How do you grip a helix whose greasy side chains are interleaved with lysines? Hydrocarbon and aromatic surfaces want shelter from water, while charged groups want to stay wet or find a partner. That is the problem posed by the N-terminal helix of our target, a streptogramin A acetyltransferase from Gammaproteobacteria.

Here is the target: MFKKVIKYFHLKIKYNNKKLTLKTLDIPLHSKIGYMNTIEAGVYIDGDFSIGDFSYINRNTILSNVEIGKFTSISSNCSLGGFEHPIGFFTTHPILFNSHYGAKRVLKILSKKTIIGNDVWIGHGAIVKQGITISDGAVVAAGSVVTKDIPSYEIWGGVPAKKIKDRNITNFPYDNIKWWDLKLERIQEWSEY

And here is the starting design, a 63-residue minibinder: MDLEDLTPEQLRELRPLMRRFYDASSDEIEENGLDNLSPETQAKLDKVDADFEEFMKEVEKSQ

Modelled complex:
């Protein structure tokens, strides 16, 4: 039986009760995917992967070793957590660390986890360096290159990305509550605002 | 014929085979990946694979 067929069957059954919309097989088998997620066509995910409830990853976005929270919107054509070549040796080429080129001394290169919080919006075409934390409620403007951690509820943009402003958060009855942990029916009561 | 060519009804008919496949292999796949299945698990999967191939032959006849 072909490995693609095996992977398809495994993922379909594993996530049957999660209402997952999965339009690619290029995800890790050991992924941890929450309820009501959408992973669009052309998305490629490697390394460790987890995503919380009600998030989505739009078309052609590439993720490597990424953890994503709840209600997070990852736009199309983003690159999060990508592998970085070492720059301190005589070459940056993988001839030093990849068996494809016959490397006899495999250089161990640690991939740092990238953490995307809850209620984050990452705009179209953004690039997030490996090992970055983008905290709850943050916004990354389209086309930005994020090289530093982003604090909660800040809007960042540019190349390299810098703070533009704070989000203007409307005061809801449940101030100081992580609303993304509420039951869906409670969250939906606010959809009329 | 690829799985993506199946009708919604054919995909529903395939689900019991998907379940049998998952039940036979999921623990080992989660622990060790696709390439490290035990001989016992491989034997179970060979039987499910035979049923899957028969299903796909029937699908091709109905086209």
């Amino acid at each position: 039986m072909f490995k693609k067929v095996i992977k398809y069957f495994h993922l379909k059954i594993k996530y049957n009760n999660k209402k997952l919309t999965l339009k690619t097989l290029d995800i890790p088998l050991h992924s941890k995917i929450g309820y009501m997620n959408t992973i669009e066509a052309g998305v490629y995910i490697d390394g460790d992967f987890s995503i919380g409830d009600f998030s989505y990853i739009n078309r052609n976005t590439i993720l490597s070793n990424v953890e994503i929270g709840k209600f997070t919107s990852i736009s199309s054509n983003c690159s999060l957590g990508g592998f970085e070549h070492p720059i301190g040796f005589f070459t940056t080429h993988p001839i030093l660390f990849n068996s494809h080129y016959g490397a006899k001394r495999v250089l161990k290169i640690l991939s740092k986890k990238t953490i995307i919080g809850n209620d984050v919006w990452i705009g179209h075409g953004a690039i997030v360096k490996q090992g970055i934390t983008i905290s709850d409620g943050a916004v990354v403007a389209a086309g930005s290159v994020v090289t530093k951690d982003i604090p909660s509820y800040e809007i960042w943009g540019g190349v390299p990305a810098k703070k533009i402003k704070d989000r203007n958060i409307t005061n809801f009855p449940y101030d100081n509550i992580k609303w993304w942990d509420l039951k869906l029916e409670r969250i939906q009561e606010w959809s009329e605002y | 014929m690829d799985l993506e060519d199946l009708t919604p009804e054919q995909l529903r008919e395939l689900r019991p085979l998907m379940r049998r496949f998952y039940d036979a292999s999921s623990d080992e796949i989660e622990e060790n990946g696709l390439d490290n299945l035990s001989p016992e698990t491989q034997a179970k999967l060979d039987k499910v694979d035979a049923d899957f191939e028969e299903f796909m032959k029937e699908v091709e006849k109905s086209q």

Every structure and every effect on binding that I describe is inferred by computation, and none is measured.

At the outset, the binder's first helix runs along target Phe9, His10 and Ile13, among others, and its second helix meets target Met1, Val5 and Phe9. Binder Glu30 and Asp35 form salt bridges with target Lys14 and Lys3, respectively. Each candidate carries a substitution in the binder and is compared with the incumbent, the best design so far.

We begin with p.Asp49Val, which ranks lower than the starting design. Asp49, in the second helix, lies against target Met1, and with valine there the binder cannot be placed reliably. A greasy residue beside methionine sounds reasonable, but valine is beta-branched and a poorer fit for helices, which may be the cost.

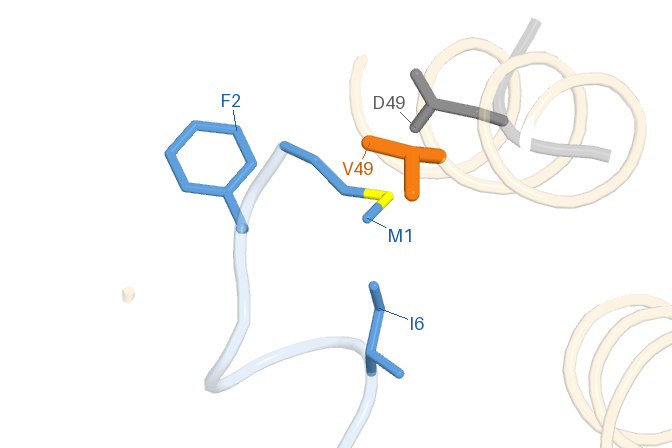
The p.Asp49Val substitution near target Met1, Phe2 and Ile6, with the old side chain in gray, the new one in orange and target residues in blue. Throughout, dashed lines are the polar contacts of just the one model drawn; the discussion ignores those that don't recur across predictions.

Next comes p.Phe52Ala, and it ranks far lower. The ring of Phe52, also in the second helix, rests against target Val5 and Phe9. With only a methyl group left, no dependable binding arrangement emerges, presumably because that hydrophobic patch loses its cover.

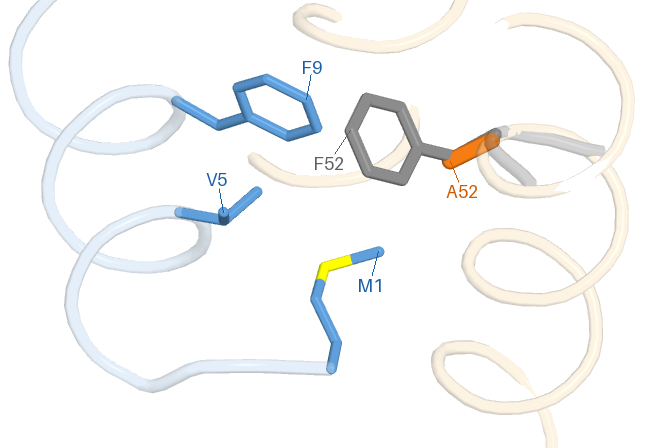
The p.Phe52Ala variant laid onto the earlier pose, beside target Met1, Val5 and Phe9.

With p.Glu30Ser, the ranking is essentially unchanged, and the incumbent stays. Glu30, in the first helix, leans on and hydrogen-bonds to target His10, besides pairing with Lys14. Serine merely grazes target Lys4 in a shifted pose. Binder Arg15 also loses its hydrogen bond to target Asn16, and binder Met18 leaves target Tyr8 and Lys12. The contacts do not explain why all this costs so little.

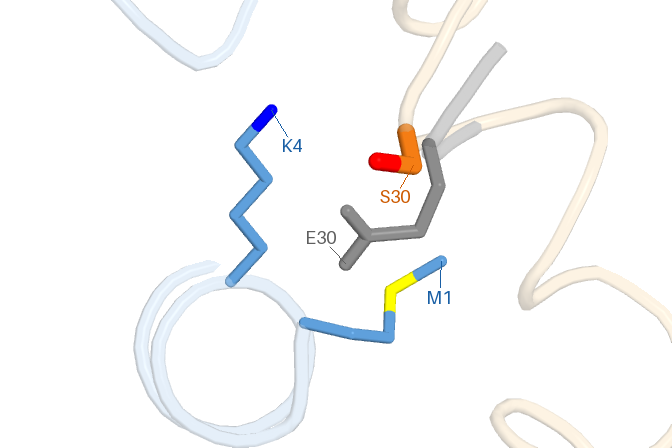
The p.Glu30Ser substitution with the old binder laid onto the new pose, near target Met1 and Lys4.

The candidate p.Arg15Ala ranks far lower. From the first helix, Arg15 reaches out to hydrogen-bond with target Asn16, whereas the alanine version has no trustworthy pose. Since the serine candidate loses that same bond without penalty, the missing length and bulk may matter more here.

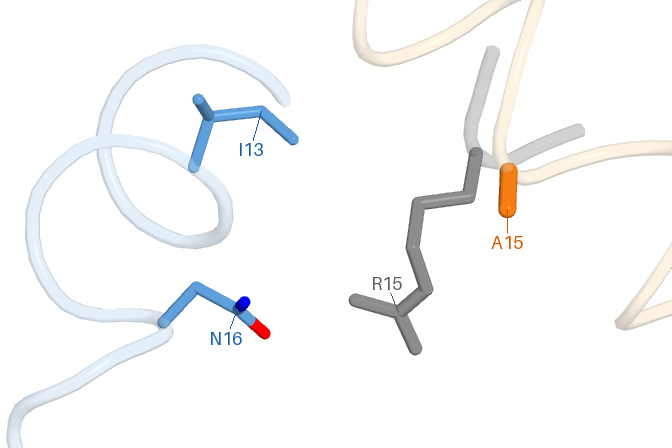
The p.Arg15Ala substitution beside target Ile13 and Asn16.

Now take p.Ser26Asn, which also ranks far below the incumbent. Ser26 sits in the first helix and only brushes target His10. With asparagine, the placement of the binder becomes uncertain, perhaps because there is too little room for an amide.

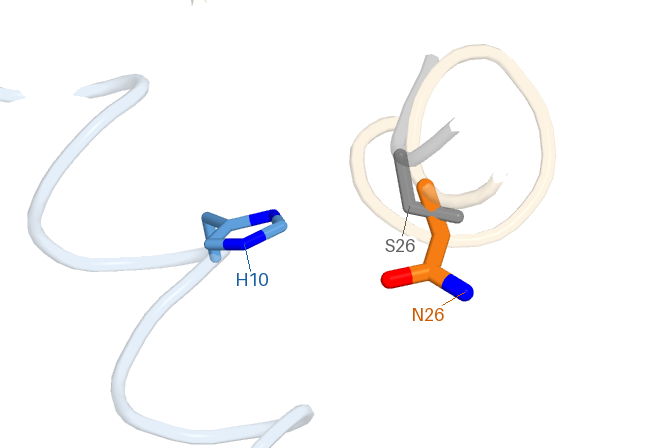
The p.Ser26Asn substitution beside target His10.

At the same position, p.Ser26Ala ranks higher and becomes the incumbent. Alanine brushes target His10 just as serine does, so no new contact accounts for the gain. A plausible reading is that it stays small while supporting the helix better.

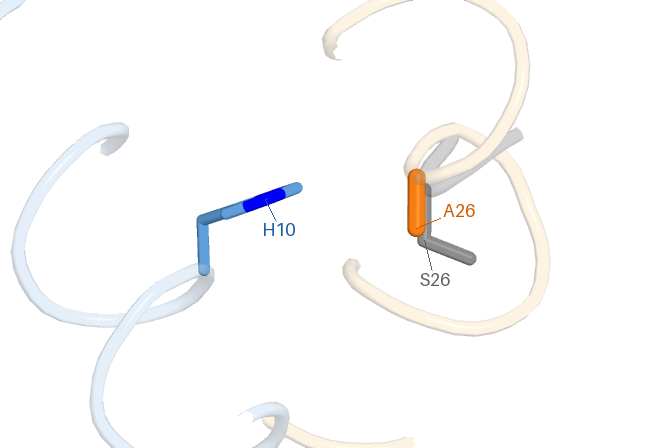
The p.Ser26Ala substitution beside target His10.

Building on that design, p.Asp2Trp ranks lower. Neither residue at this position in the N-terminal loop holds a lasting contact with the target. Elsewhere, binder Leu3 loses target Val5, binder Phe21 loses target Met1, and binder Asp49 trades target Met1 for Phe2. The big ring seems to disturb the fit without adding a grip of its own.

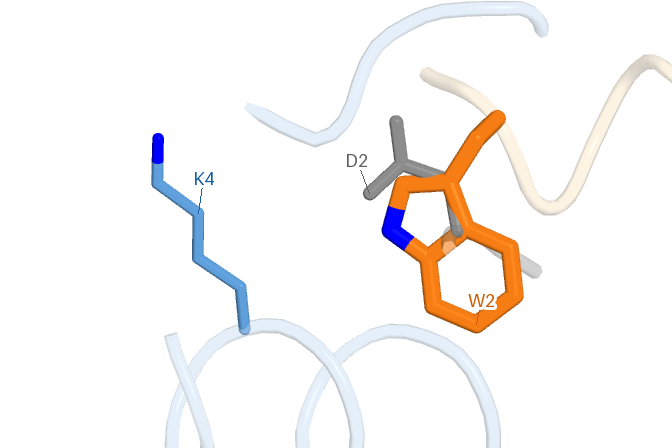
The p.Asp2Trp substitution near target Lys4.

We return to position 30 with p.Glu30Ala, and it ranks lower. In the incumbent, glutamate lies along target His10 and Lys14, hydrogen-bonding to one and pairing its charge with the other. Alanine makes no persistent contact, and the binder sits differently. Losing those polar links may contribute, but serine loses them too without penalty, albeit before Ala26 is in place.

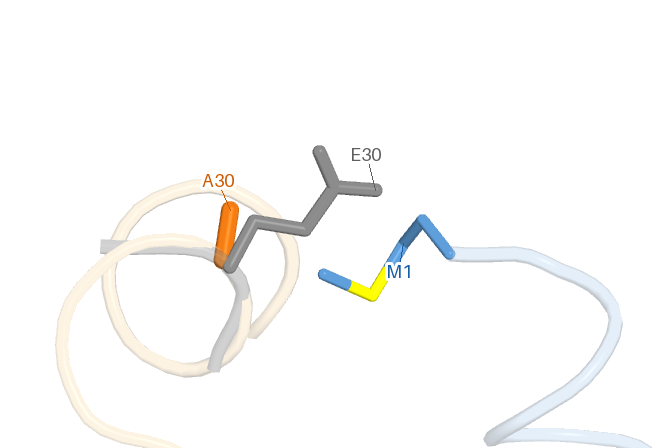
The p.Glu30Ala substitution with the old binder laid onto the new pose, near target Met1.

What about p.Tyr22Phe? It ranks lower as well. Tyr22, in the first helix, nestles against target His10, Ile13 and Lys14, while phenylalanine ends up against target Met1, Phe2 and Val5 in a different pose. Only a hydroxyl is removed, so I infer that a polar tip helps keep the ring at this partly polar patch.

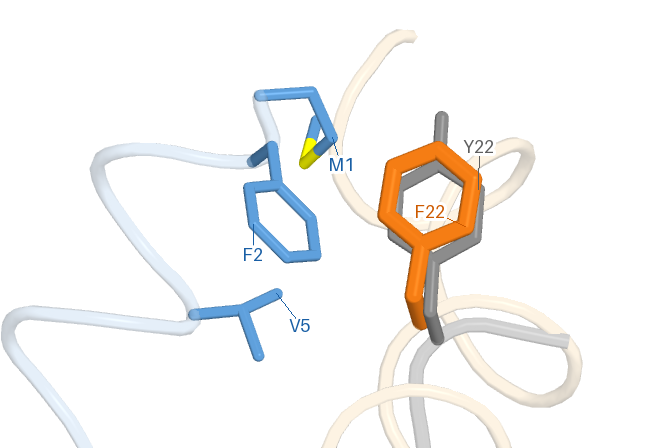
The p.Tyr22Phe substitution with the old binder laid onto the new pose, beside target Met1, Phe2 and Val5.

The substitution p.Ala26Leu ranks far lower. Alanine's light touch on target His10 gives way to a complex too uncertain to interpret. Polar asparagine and greasy leucine both fare badly here, which points to size as the limit.

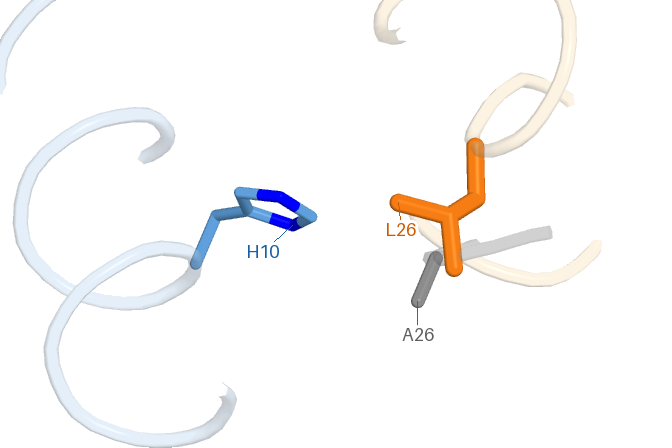
The p.Ala26Leu substitution beside target His10.

For p.Glu30Val, the result is a lower rank. Glutamate's links to target His10 and Lys14 disappear, valine finds no regular partner, and the pose changes. Of the replacements at this position, only polar serine holds its ground, so polarity may matter more than the salt bridge itself, though the different backgrounds leave that open.

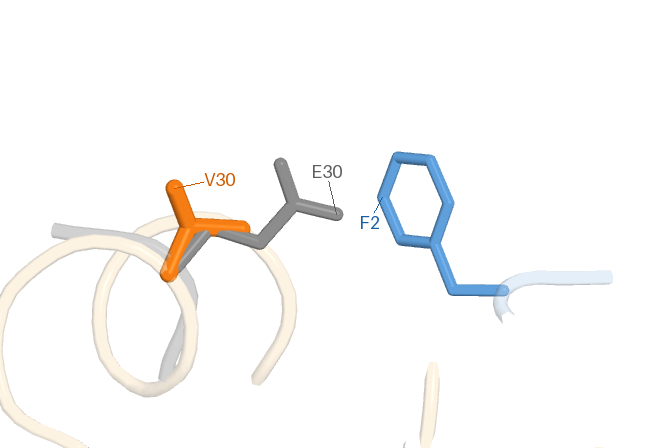
The p.Glu30Val substitution with the old binder laid onto the new pose, near target Phe2.

Moving along the first helix, p.Arg19Ala ranks below the incumbent. Arg19 lies against target Ile13, a reminder that arginine has a hydrocarbon stem as well as a charge. Alanine keeps no hold on the target and the binder settles elsewhere, which suggests that reach matters here.

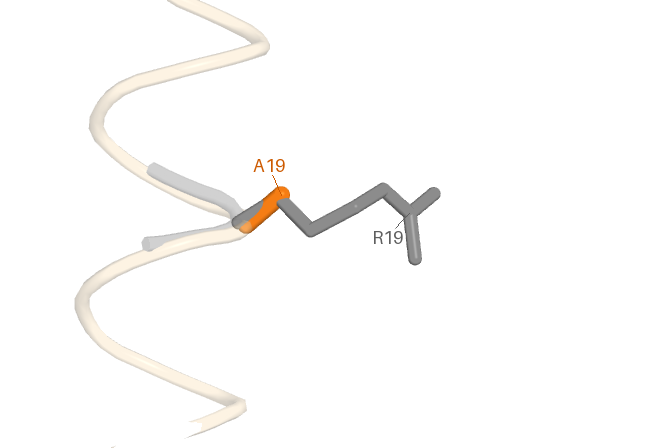
The p.Arg19Ala substitution with the old binder laid onto the new pose, with no target residue close enough to draw.

Then there is p.Leu11Pro, which ranks far lower. Leu11 only skims target Tyr8, yet with proline no convincing pose is found. Proline lacks the backbone amide hydrogen and restricts the chain, so the likelier cause is distortion of the first helix.

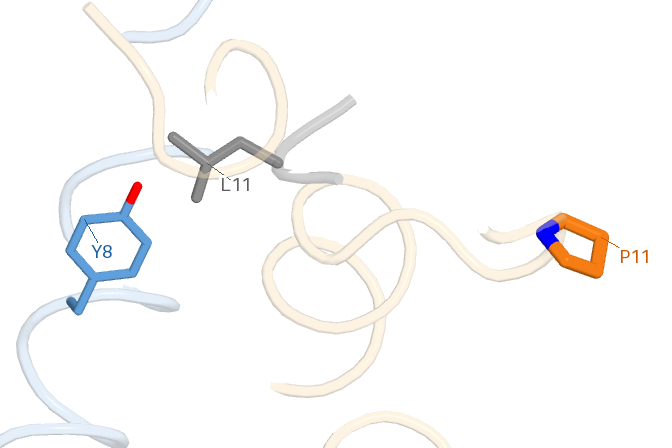
The p.Leu11Pro variant laid onto the earlier pose, beside target Tyr8.

Back in the second helix, p.Phe52Met ranks far lower too. In the incumbent, the ring touches target Met1, Val5 and Phe9, and the methionine variant cannot be positioned with any assurance. Taken with alanine, this suggests that hydrophobicity alone is not enough, and that the patch suits a broad, rigid ring.

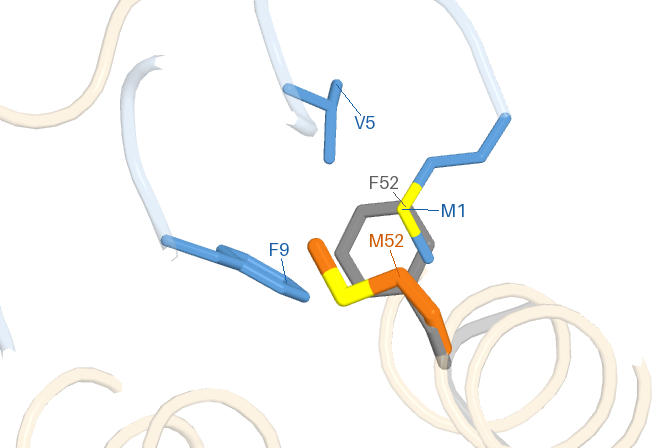
The p.Phe52Met variant laid onto the earlier pose, beside target Met1, Val5 and Phe9.

In the N-terminal loop, p.Leu3Val ranks higher and takes over as incumbent, keeping Ala26. Valine touches target Val5 and Tyr8, just as leucine does. Around it, binder Asp2 gains a salt bridge to target Lys4, and binder Leu11 and Arg15 reach target Phe9, while binder Met18 lets go of target Tyr8, Lys12 and Ile13. The shorter side chain may let this end of the binder settle more favorably.

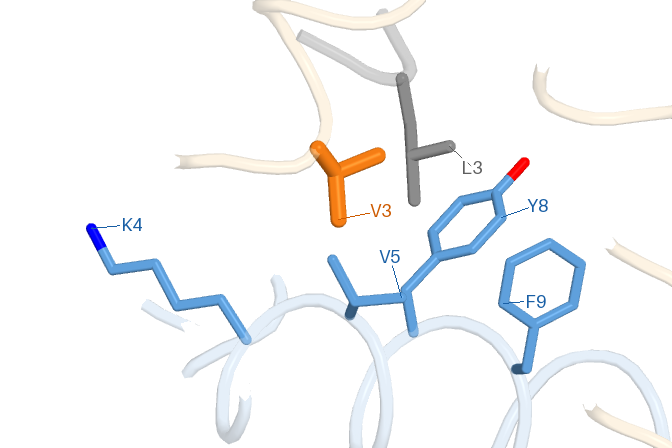
The p.Leu3Val substitution among target Lys4, Val5, Tyr8 and Phe9.

On that background, p.Arg15Tyr ranks higher again and is carried forward. Arginine now lies against target Phe9, and tyrosine spans both Phe9 and Ile13. Binder Val3, Leu11 and Leu45 also gain contacts with target Lys4, Tyr8 and Phe2, respectively. Together with the alanine result, this suggests that the position rewards bulk, with a ring well suited to its hydrophobic neighbors.

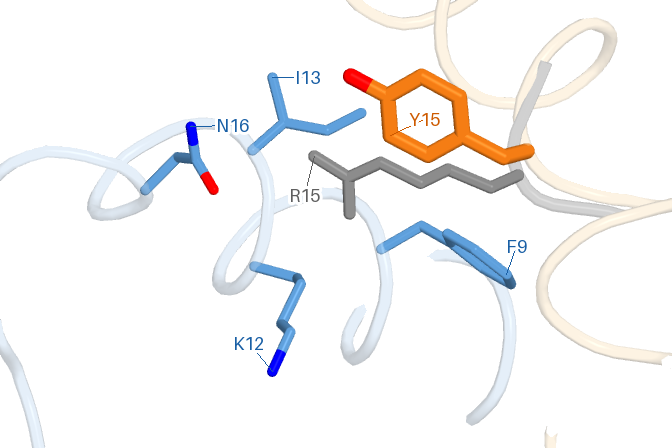
The p.Arg15Tyr substitution near target Phe9, Lys12, Ile13 and Asn16.

With p.Val48Met, the candidate ranks far lower. Val48, in the second helix, sits against target Phe2, and methionine leaves the binding arrangement unresolved. The longer chain may crowd a spot that valine already fills.

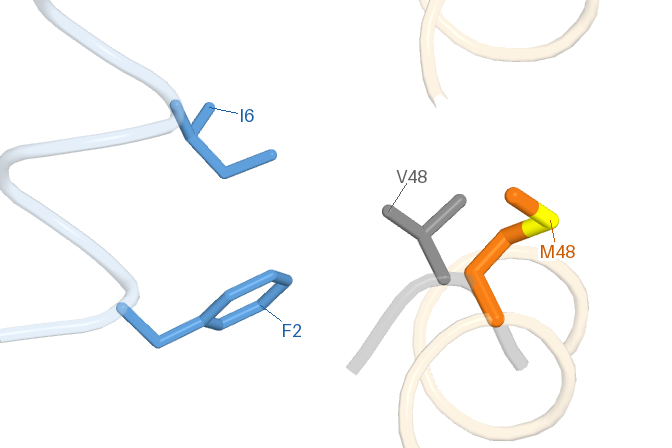
The p.Val48Met variant laid onto the earlier pose, beside target Phe2 and Ile6.

The best design overall is therefore p.Leu3Val+p.Arg15Tyr+p.Ser26Ala. It ranks far higher than the starting design, and its interface is predicted with confidence.

Here is its sequence: MDVEDLTPEQLRELYPLMRRFYDASADEIEENGLDNLSPETQAKLDKVDADFEEFMKEVEKSQ

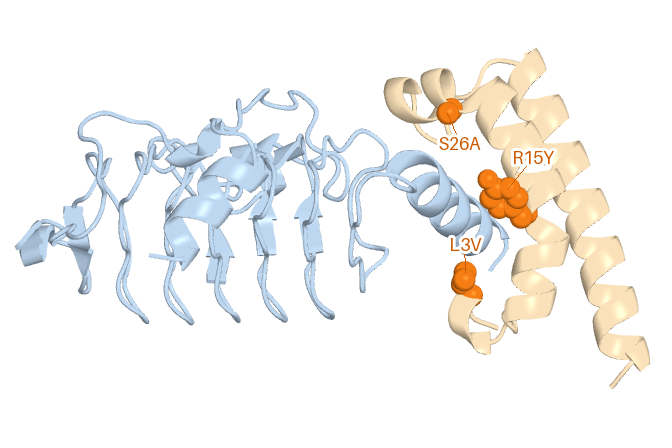
The whole final complex, with the target in pale blue, the binder in pale orange and the side chains that differ from the start as orange spheres.

So what does this target want? The predictions favor a continuous hydrophobic cover for its helix. Binder Phe52 offers a ring to target Met1, Phe2 and Val5, and binder Tyr15 offers another to target Phe9 and Ile13. Binder Leu11, Leu14 and Met18 also surround target Phe9, while binder Phe21, Leu34 and Leu45 meet target Ile6, though most of these supporting residues go untested. Compact side chains are favored at binder positions 3 and 48, both valine, and at 26, alanine.

Toward target His10, Ile13 and Lys14, the predictions favor reach combined with polarity: binder Arg19, Tyr22 with its hydroxyl, and Glu30, although serine is tolerated there in the starting design. Binder Asp35 keeps its salt bridge to target Lys3. What the predictions discourage is trimming the large side chains at binder positions 15, 19 and 52, enlarging those at 26 and 48, putting proline at 11, or swapping the acids at 2, 30 and 49 for greasy residues.